Shaping a nanobody against acetyl-coenzyme A synthetase

Target sequence, from acetyl-coenzyme A synthetase: MGRKDDVIKSSGYRIGPFEVESALLEHEAVLEAAITGVPDPIRGQIVKATIVLKAGYLPSDALKREIQNHVKRVTAPYKYPRLIDFTESLPKTASGKIRRAALR

Starting nanobody sequence: QVKLQESGGGLVQPGGSLRLSCASSVPISSFNVMGWYRQAPGKQRELVAGITRTGIASYADSVKGRFTISRDDAKNTVFLQMNSLTTEDTAVYYCNAIINRRRSEQDYWGQGTQVTVSS

This is the structural model for those sequences.
């Protein structure tokens, strides 16, 4: 997770996925989260979060913004996920590890 | 002890409206999230609308644009305004409230109120 090739390069910044994932998991609505970098024609890459919500929470643009603001507050303003997808489950390997390649 | 009481259900024609209320015996600021579930005969209970302590409302796709959830903390009540009802909205509607504690959840349920949409 701290490997150099896991780093997301966005608009000249270097963003570690683990720090962003940890911030997401602190949010009361978030059950599971995975961070990936996805190509962007302007920024090179942007941060994408794939999130499983806890019971009682439903997807919405307002909830996306609250989660984004949380990440900005607890990490840095440039580290927030510009894309958020809500899903019912994260893809896993047979060993139970998240298959992040499936999330790009 | 936490008690949730729903009201406002009934029989309505397609295209009609109903407003459900859920009164809480304790301040609703005590809950992390409150919401409405519904269960039609033979189907699984589904979450249709939720509202956070800070007032962020979210909806299932099947009800977006037709249903509005709201809260009135002074009255300890959560509401569900249901417009443009169809027969597929026929169900028992349950109020739910959740407290997230460390590594656990405590949830509370009302007894349910029947909504029937038929011509």
């Amino acid at each position: 997770m701290g490997r150099k090739d896991d780093v997301i390069k966005s608009s000249g910044y270097r963003i570690g996925p683990f720090e962003v994932e940890s911030a997401l998991l602190e949010h009361e609505a978030v059950l599971e989260a995975a961070i990936t970098g996805v190509p962007d024609p302007i920024r090179g890459q942007i941060v994408k979060a794939t999130i499983v919500l806890k019971a009682g929470y439903l997807p919405s643009d307002a909830l996306k913004r609250e989660i984004q603001n949380h990440v900005k507050r607890v990490t840095a303003p440039y580290k927030y996920p510009r894309l958020i997808d809500f899903t019912e489950s994260l893809p896993k390997t047979a060993s139970g590890k998240i298959r992040r390649a499936a999330l790009r | 002890q936490v008690k949730l009481q729903e009201s406002g259900g009934g029989l309505v024609q397609p295209g009609g409206s109903l407003r459900l209320s859920c009164a809480s015996s304790v301040p609703i600021s005590s809950f992390n999230v409150m919401g409405w579930y519904r269960q039609a005969p033979g189907k699984q209970r589904e979450l249709v609308a939720g509202i956070t302590r800070t007032g962020i409302a979210s909806y299932a796709d099947s009800v977006k644009g037709r249903f509005t959830i709201s809260r009135d903390d002074a009255k300890n009540t959560v509401f569900l305004q249901m417009n443009s009802l169809t027969t597929e909205d026929t169900a028992v509607y349950y109020c739910n409230a959740i407290i997230n504690r460390r590594r656990s959840e405590q949830d509370y349920w009302g007894q349910g109120t029947q909504v029937t949409v038929s011509s």

The site on the target is mostly loop, made up of E28 and the stretch K54, A55, G56, Y57, L58, P59 and S60, with A62, L63 and E66 on an adjoining helix. Residues are numbered sequentially along each chain, without an antibody numbering scheme. All structures and binding changes here are computed, and none is measured in the lab. Each design is made from the running best and compared with it.

Can I order V33->G without worrying about losing binding? No, binding is predicted to drop sharply. The binder's V33, in CDR1, rests against target G56 and Y57, and with glycine the model cannot place the nanobody reliably. A target glycine leaves its backbone open to a close nonpolar partner, and removing valine's side chain probably leaves a gap there. The starting design remains the running best.

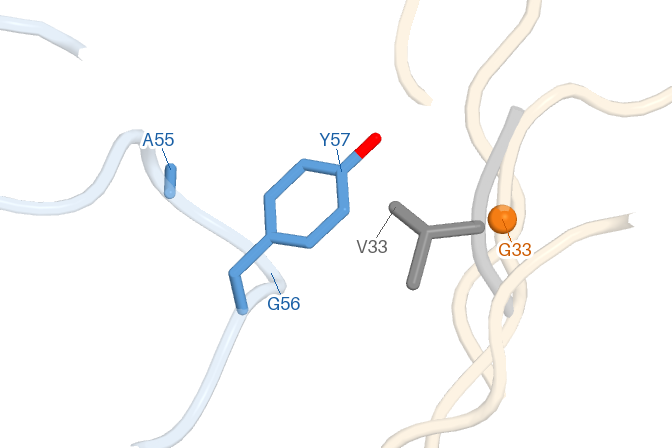
V33->G laid onto the earlier pose near target A55, G56 and Y57, with the old side chain gray, the new one orange and target residues blue. In every panel, a dashed line is a polar contact in that particular model; the discussion ignores those that don't recur across predictions.

Does N32->S impair binding to the target? No, it is predicted to improve binding. The binder's N32, in CDR1, hydrogen bonds to target E28, and serine keeps that bond. The contacts alone do not explain the gain, though a shorter donor may fit more easily beside the carboxylate. This design becomes the running best, and S32 is carried forward.

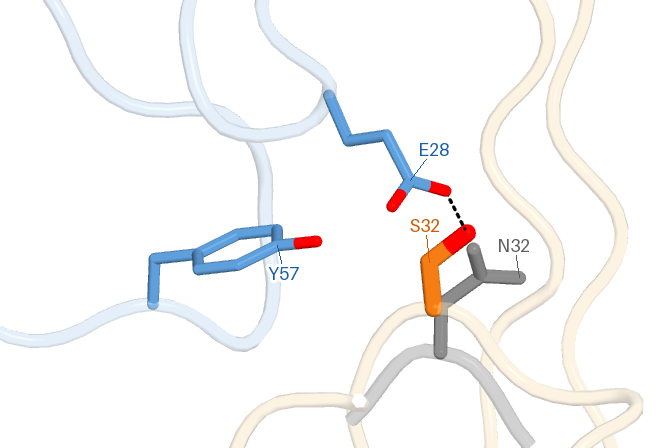
N32->S with target E28 and Y57.

What does R102->Y do to the binder's affinity for the target? Nothing meaningful; predicted affinity holds steady. Neither arginine nor tyrosine at this CDR3 position makes a lasting contact with the target, which is probably why trading a charge for an aromatic ring matters so little. The running best keeps R102.

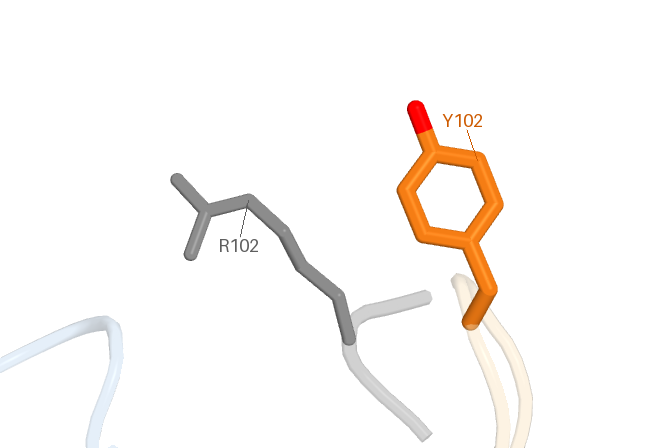
R102->Y with the old binder laid onto the new pose and no target residue close enough to draw.

How would you characterise the effect of V33->A on binding? Strongly unfavourable: modelled binding suffers badly. Valine's contact with target G56 and Y57 gives way to a complex with no dependable arrangement. Alanine and glycine fare alike, which suggests that a single methyl group is too little and that valine's branched bulk is what fills this spot. V33 stays.

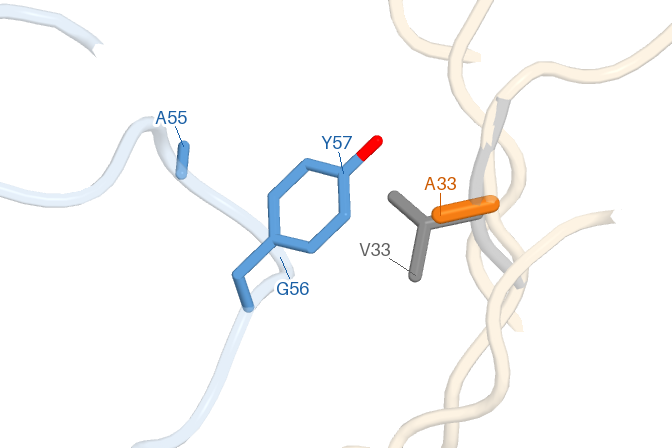
V33->A laid onto the earlier pose near target A55, G56 and Y57.

Is binding increased, decreased or unchanged by N100->E? Greatly decreased, in the prediction. The binder's N100, in CDR3, hydrogen bonds to target Y57, whereas the glutamate design has no well-defined docking. Glutamate cannot donate a hydrogen bond as the amide can, and it brings a negative charge near target E28. Either could be responsible, and the substitution is dropped.

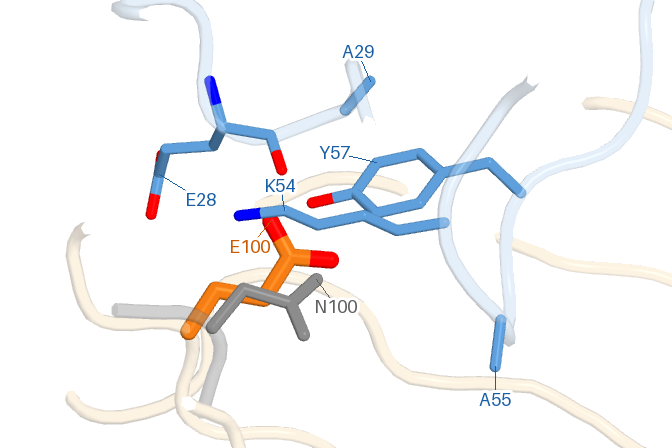
N100->E laid onto the earlier pose near target E28, A29, K54, A55 and Y57.

Can I make G50->K without risking binding? No, a steep loss is expected. The binder's G50, in CDR2, only grazes target G56 and L58, and with lysine the model finds no convincing complex. A light contact need not mean spare room: the target loop probably lies so close that a long, charged side chain has nowhere to go. G50 is retained.

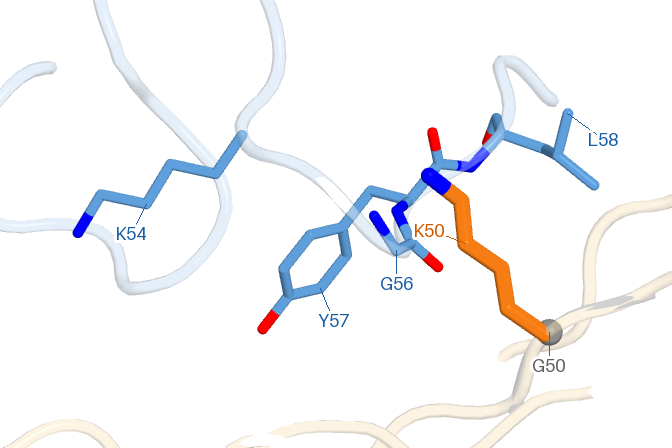
G50->K laid onto the earlier pose near target K54, G56, Y57 and L58.

Does I56->D weaken binding to the target? Yes, computed binding is severely impaired. The binder's I56, in CDR2, lies against A62, L63 and E66 on the target helix, and with aspartate the placement becomes uncertain. The likely cost is twofold, since a nonpolar partner for A62 and L63 disappears and a carboxylate arrives beside that of E66. The running best keeps I56.

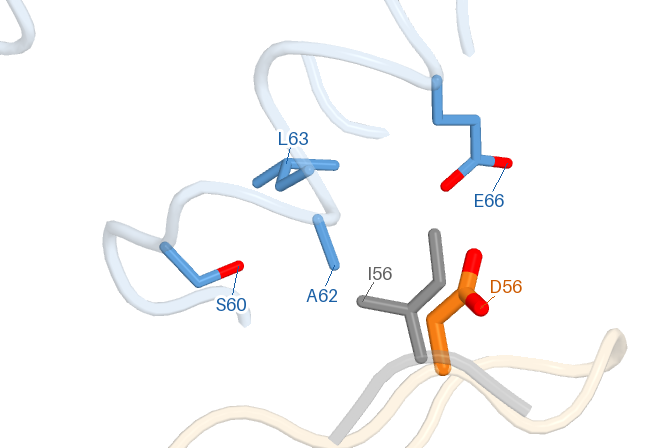
I56->D with target S60, A62, L63 and E66.

What do S58->T and I98->V together do to affinity? They lower predicted affinity a great deal. The binder's S58, in CDR2, sits against target L58 and hydrogen bonds to its backbone and to target S60, while I98, in CDR3, leans on target A55. After the swap, no trustworthy complex emerges. Threonine's extra methyl may crowd the loop, or the shorter valine may fall short of A55, but this design cannot separate the two. Neither is kept.

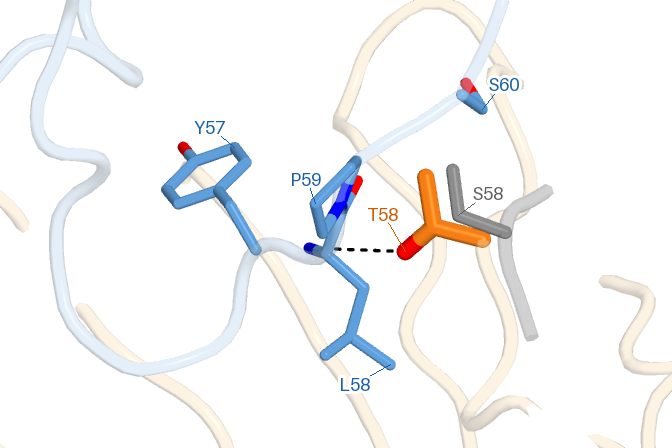
S58->T with target Y57, L58, P59 and S60.

How does E105->Y affect binding? It is neutral: modelled binding is essentially unaltered. This CDR3 residue of the binder brushes target A55 as glutamate and does no more as tyrosine. It appears to sit at the rim of the interface, where neither charge nor ring finds much to engage. The running best is unchanged.

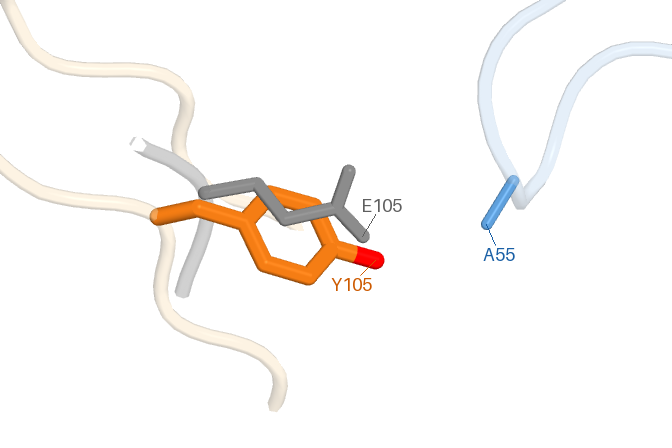
E105->Y with target A55.

Does S32->Y leave binding increased, decreased or unchanged? Decreased, and by a wide predicted margin. The binder's S32 hydrogen bonds to target E28, but with tyrosine the nanobody has no settled position. Tyrosine also has a hydroxyl, though it carries it at the far end of a large ring. Together with serine's advantage over asparagine, this suggests a tight space that suits a short donor. S32 stays.

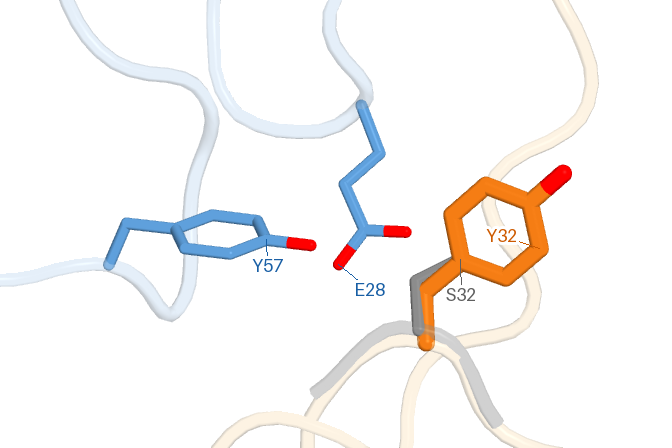
S32->Y with target E28 and Y57.

Can I order I98->F and count on keeping binding? No, binding is expected to fall heavily. The binder's I98 rests on target A55, and phenylalanine leaves the model unsure how the proteins meet. Both side chains are hydrophobic, so shape is the likelier problem: a broad, rigid ring may not fit where isoleucine does. I98 is retained.

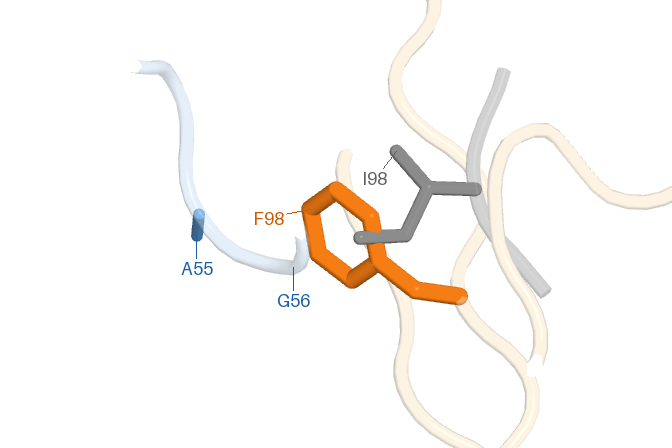
I98->F with target A55 and G56.

Does S58->G impair binding? No, binding improves in the model. The binder's S58 gives up its hydrogen bonds to target S60 and the backbone of target L58, and glycine keeps only a faint contact with that leucine. Lost bonds do not explain a gain. Possibly the absence of a side chain lets CDR2 settle better against the target loop. This design becomes the running best, carrying S32 and G58.

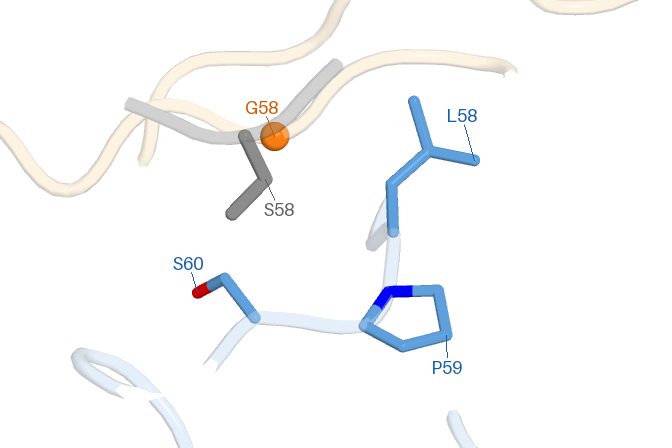
S58->G with target L58, P59 and S60.

What does G58->E do to affinity? It lowers predicted affinity drastically. The slight contact between the binder's G58 and target L58 is replaced by a complex the model cannot resolve. Glutamate probably pushes bulk and charge into a narrow, partly nonpolar space, which fits the preference for glycine over serine. G58 stays.

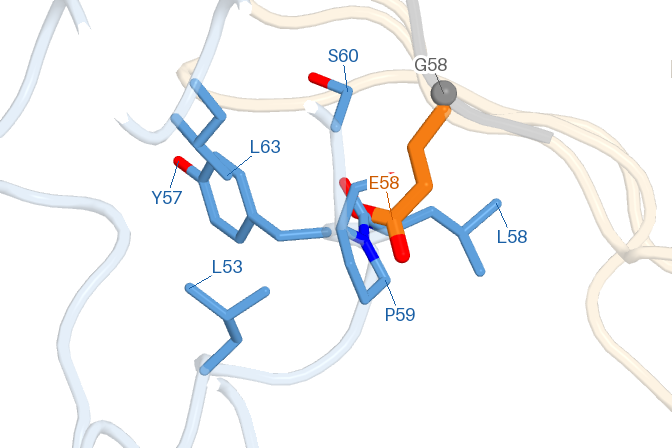
G58->E laid onto the earlier pose near target L53, Y57, L58, P59, S60 and L63.

How would you characterise T54->Y combined with Y59->N? Unfavourable: computed binding suffers. Both positions are in the binder's CDR2. T54 hydrogen bonds to target E66, while tyrosine loses that bond and merely skims target E28. Binder residue 59 has a marginal contact with target L58 either way. The backbone hydrogen bond that the binder's S32 makes to target Y57 in the running best also disappears. The lost bonds are a plausible cause, but neither substitution is tested alone, and both are dropped.

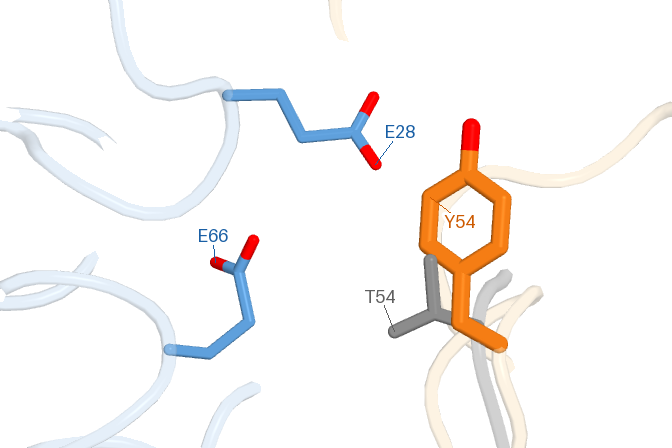
T54->Y with target E28 and E66.

With S32->T and R53->L, is binding increased, decreased or unchanged? Markedly decreased, according to the model. The binder's S32 hydrogen bonds to target E28 and, through the backbone, to Y57, whereas threonine makes only glancing contact with them. The binder's R53, in CDR2, forms a salt bridge with E28, and leucine has no persistent target contact. Stripping this carboxylate of both partners probably explains the loss, though each substitution's share is unknown. The running best keeps S32 and R53.

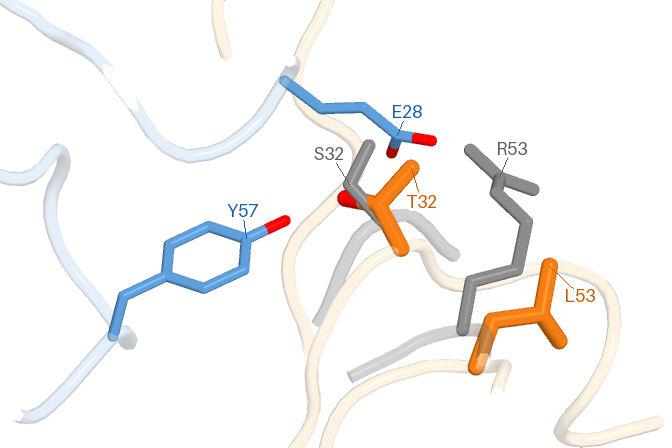
S32->T and R53->L with target E28 and Y57.

Can I order N100->Y with E105->Q without worrying about losing binding? Yes, binding is predicted to improve. In the current running best, the binder's N100 hydrogen bonds to the backbone of target E28 and lies against target K54. Tyrosine keeps the K54 contact, adds one with target Y57, and hydrogen bonds to the backbone of target A55 instead. The binder's S32 also now nestles against E28. Binder residue 105 has no steady contact before or after.

An uncharged ring suits the aromatic Y57 and the long aliphatic stem of K54, and it avoids the charge that glutamate brings to this position. The contacts therefore point toward Y100, although no design isolates it from Q105. Both are carried forward in the new running best.

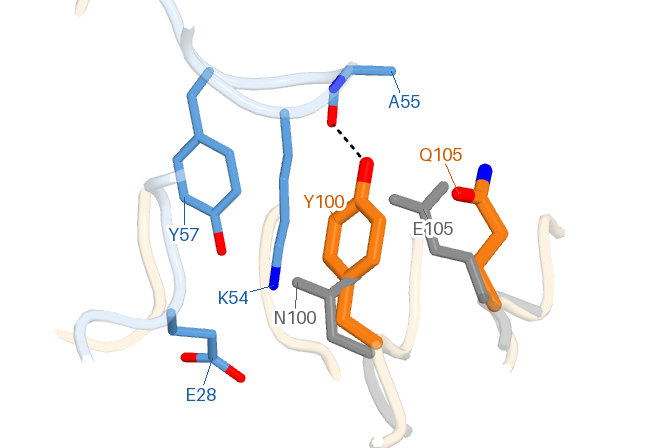
N100->Y and E105->Q with target E28, K54, A55 and Y57.

That design is the best overall, combining N32->S, S58->G, N100->Y and E105->Q. Its interface is modelled with confidence, and its predicted binding is far better than that of the start.

Final nanobody sequence: QVKLQESGGGLVQPGGSLRLSCASSVPISSFSVMGWYRQAPGKQRELVAGITRTGIAGYADSVKGRFTISRDDAKNTVFLQMNSLTTEDTAVYYCNAIIYRRRSQQDYWGQGTQVTVSS

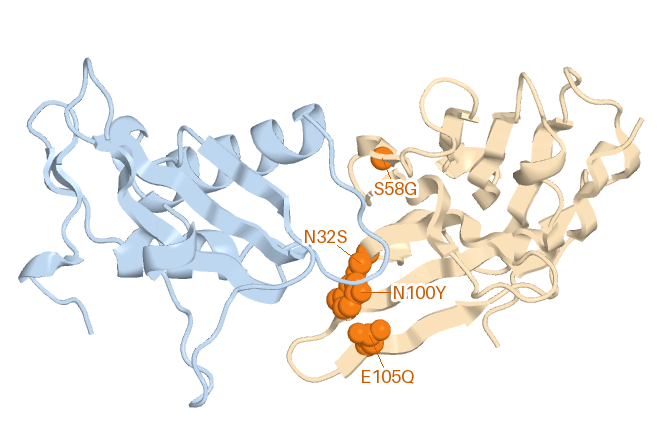
The whole final complex, with the target pale blue, the binder pale orange and side chains that differ from the start as orange spheres.

Against this target, the predictions favour well-fitted nonpolar side chains along the loop and helix. The binder's V33 covers target G56 and Y57, framework L47 lies against G56 and L58, and T52 meets Y57. Binder I98 rests on target A55, and I56 on A62, L63 and E66. Tyrosine at binder position 100, kept alongside Q105, spans target K54 and Y57 while bonding to the A55 backbone.

The target's acidic residues appear to want polar partners: a small donor at binder position 32 and arginine at 53 for E28, and the hydroxyl of T54 for E66. Glycine is favoured at binder positions 50 and 58, while 102 and 105 tolerate the changes tried. The predictions argue against shrinking V33, putting aromatic rings at 32 or 98, placing lysine at 50, introducing acids at 56, 58 or 100, and removing the binder's polar contacts with target E28 and E66.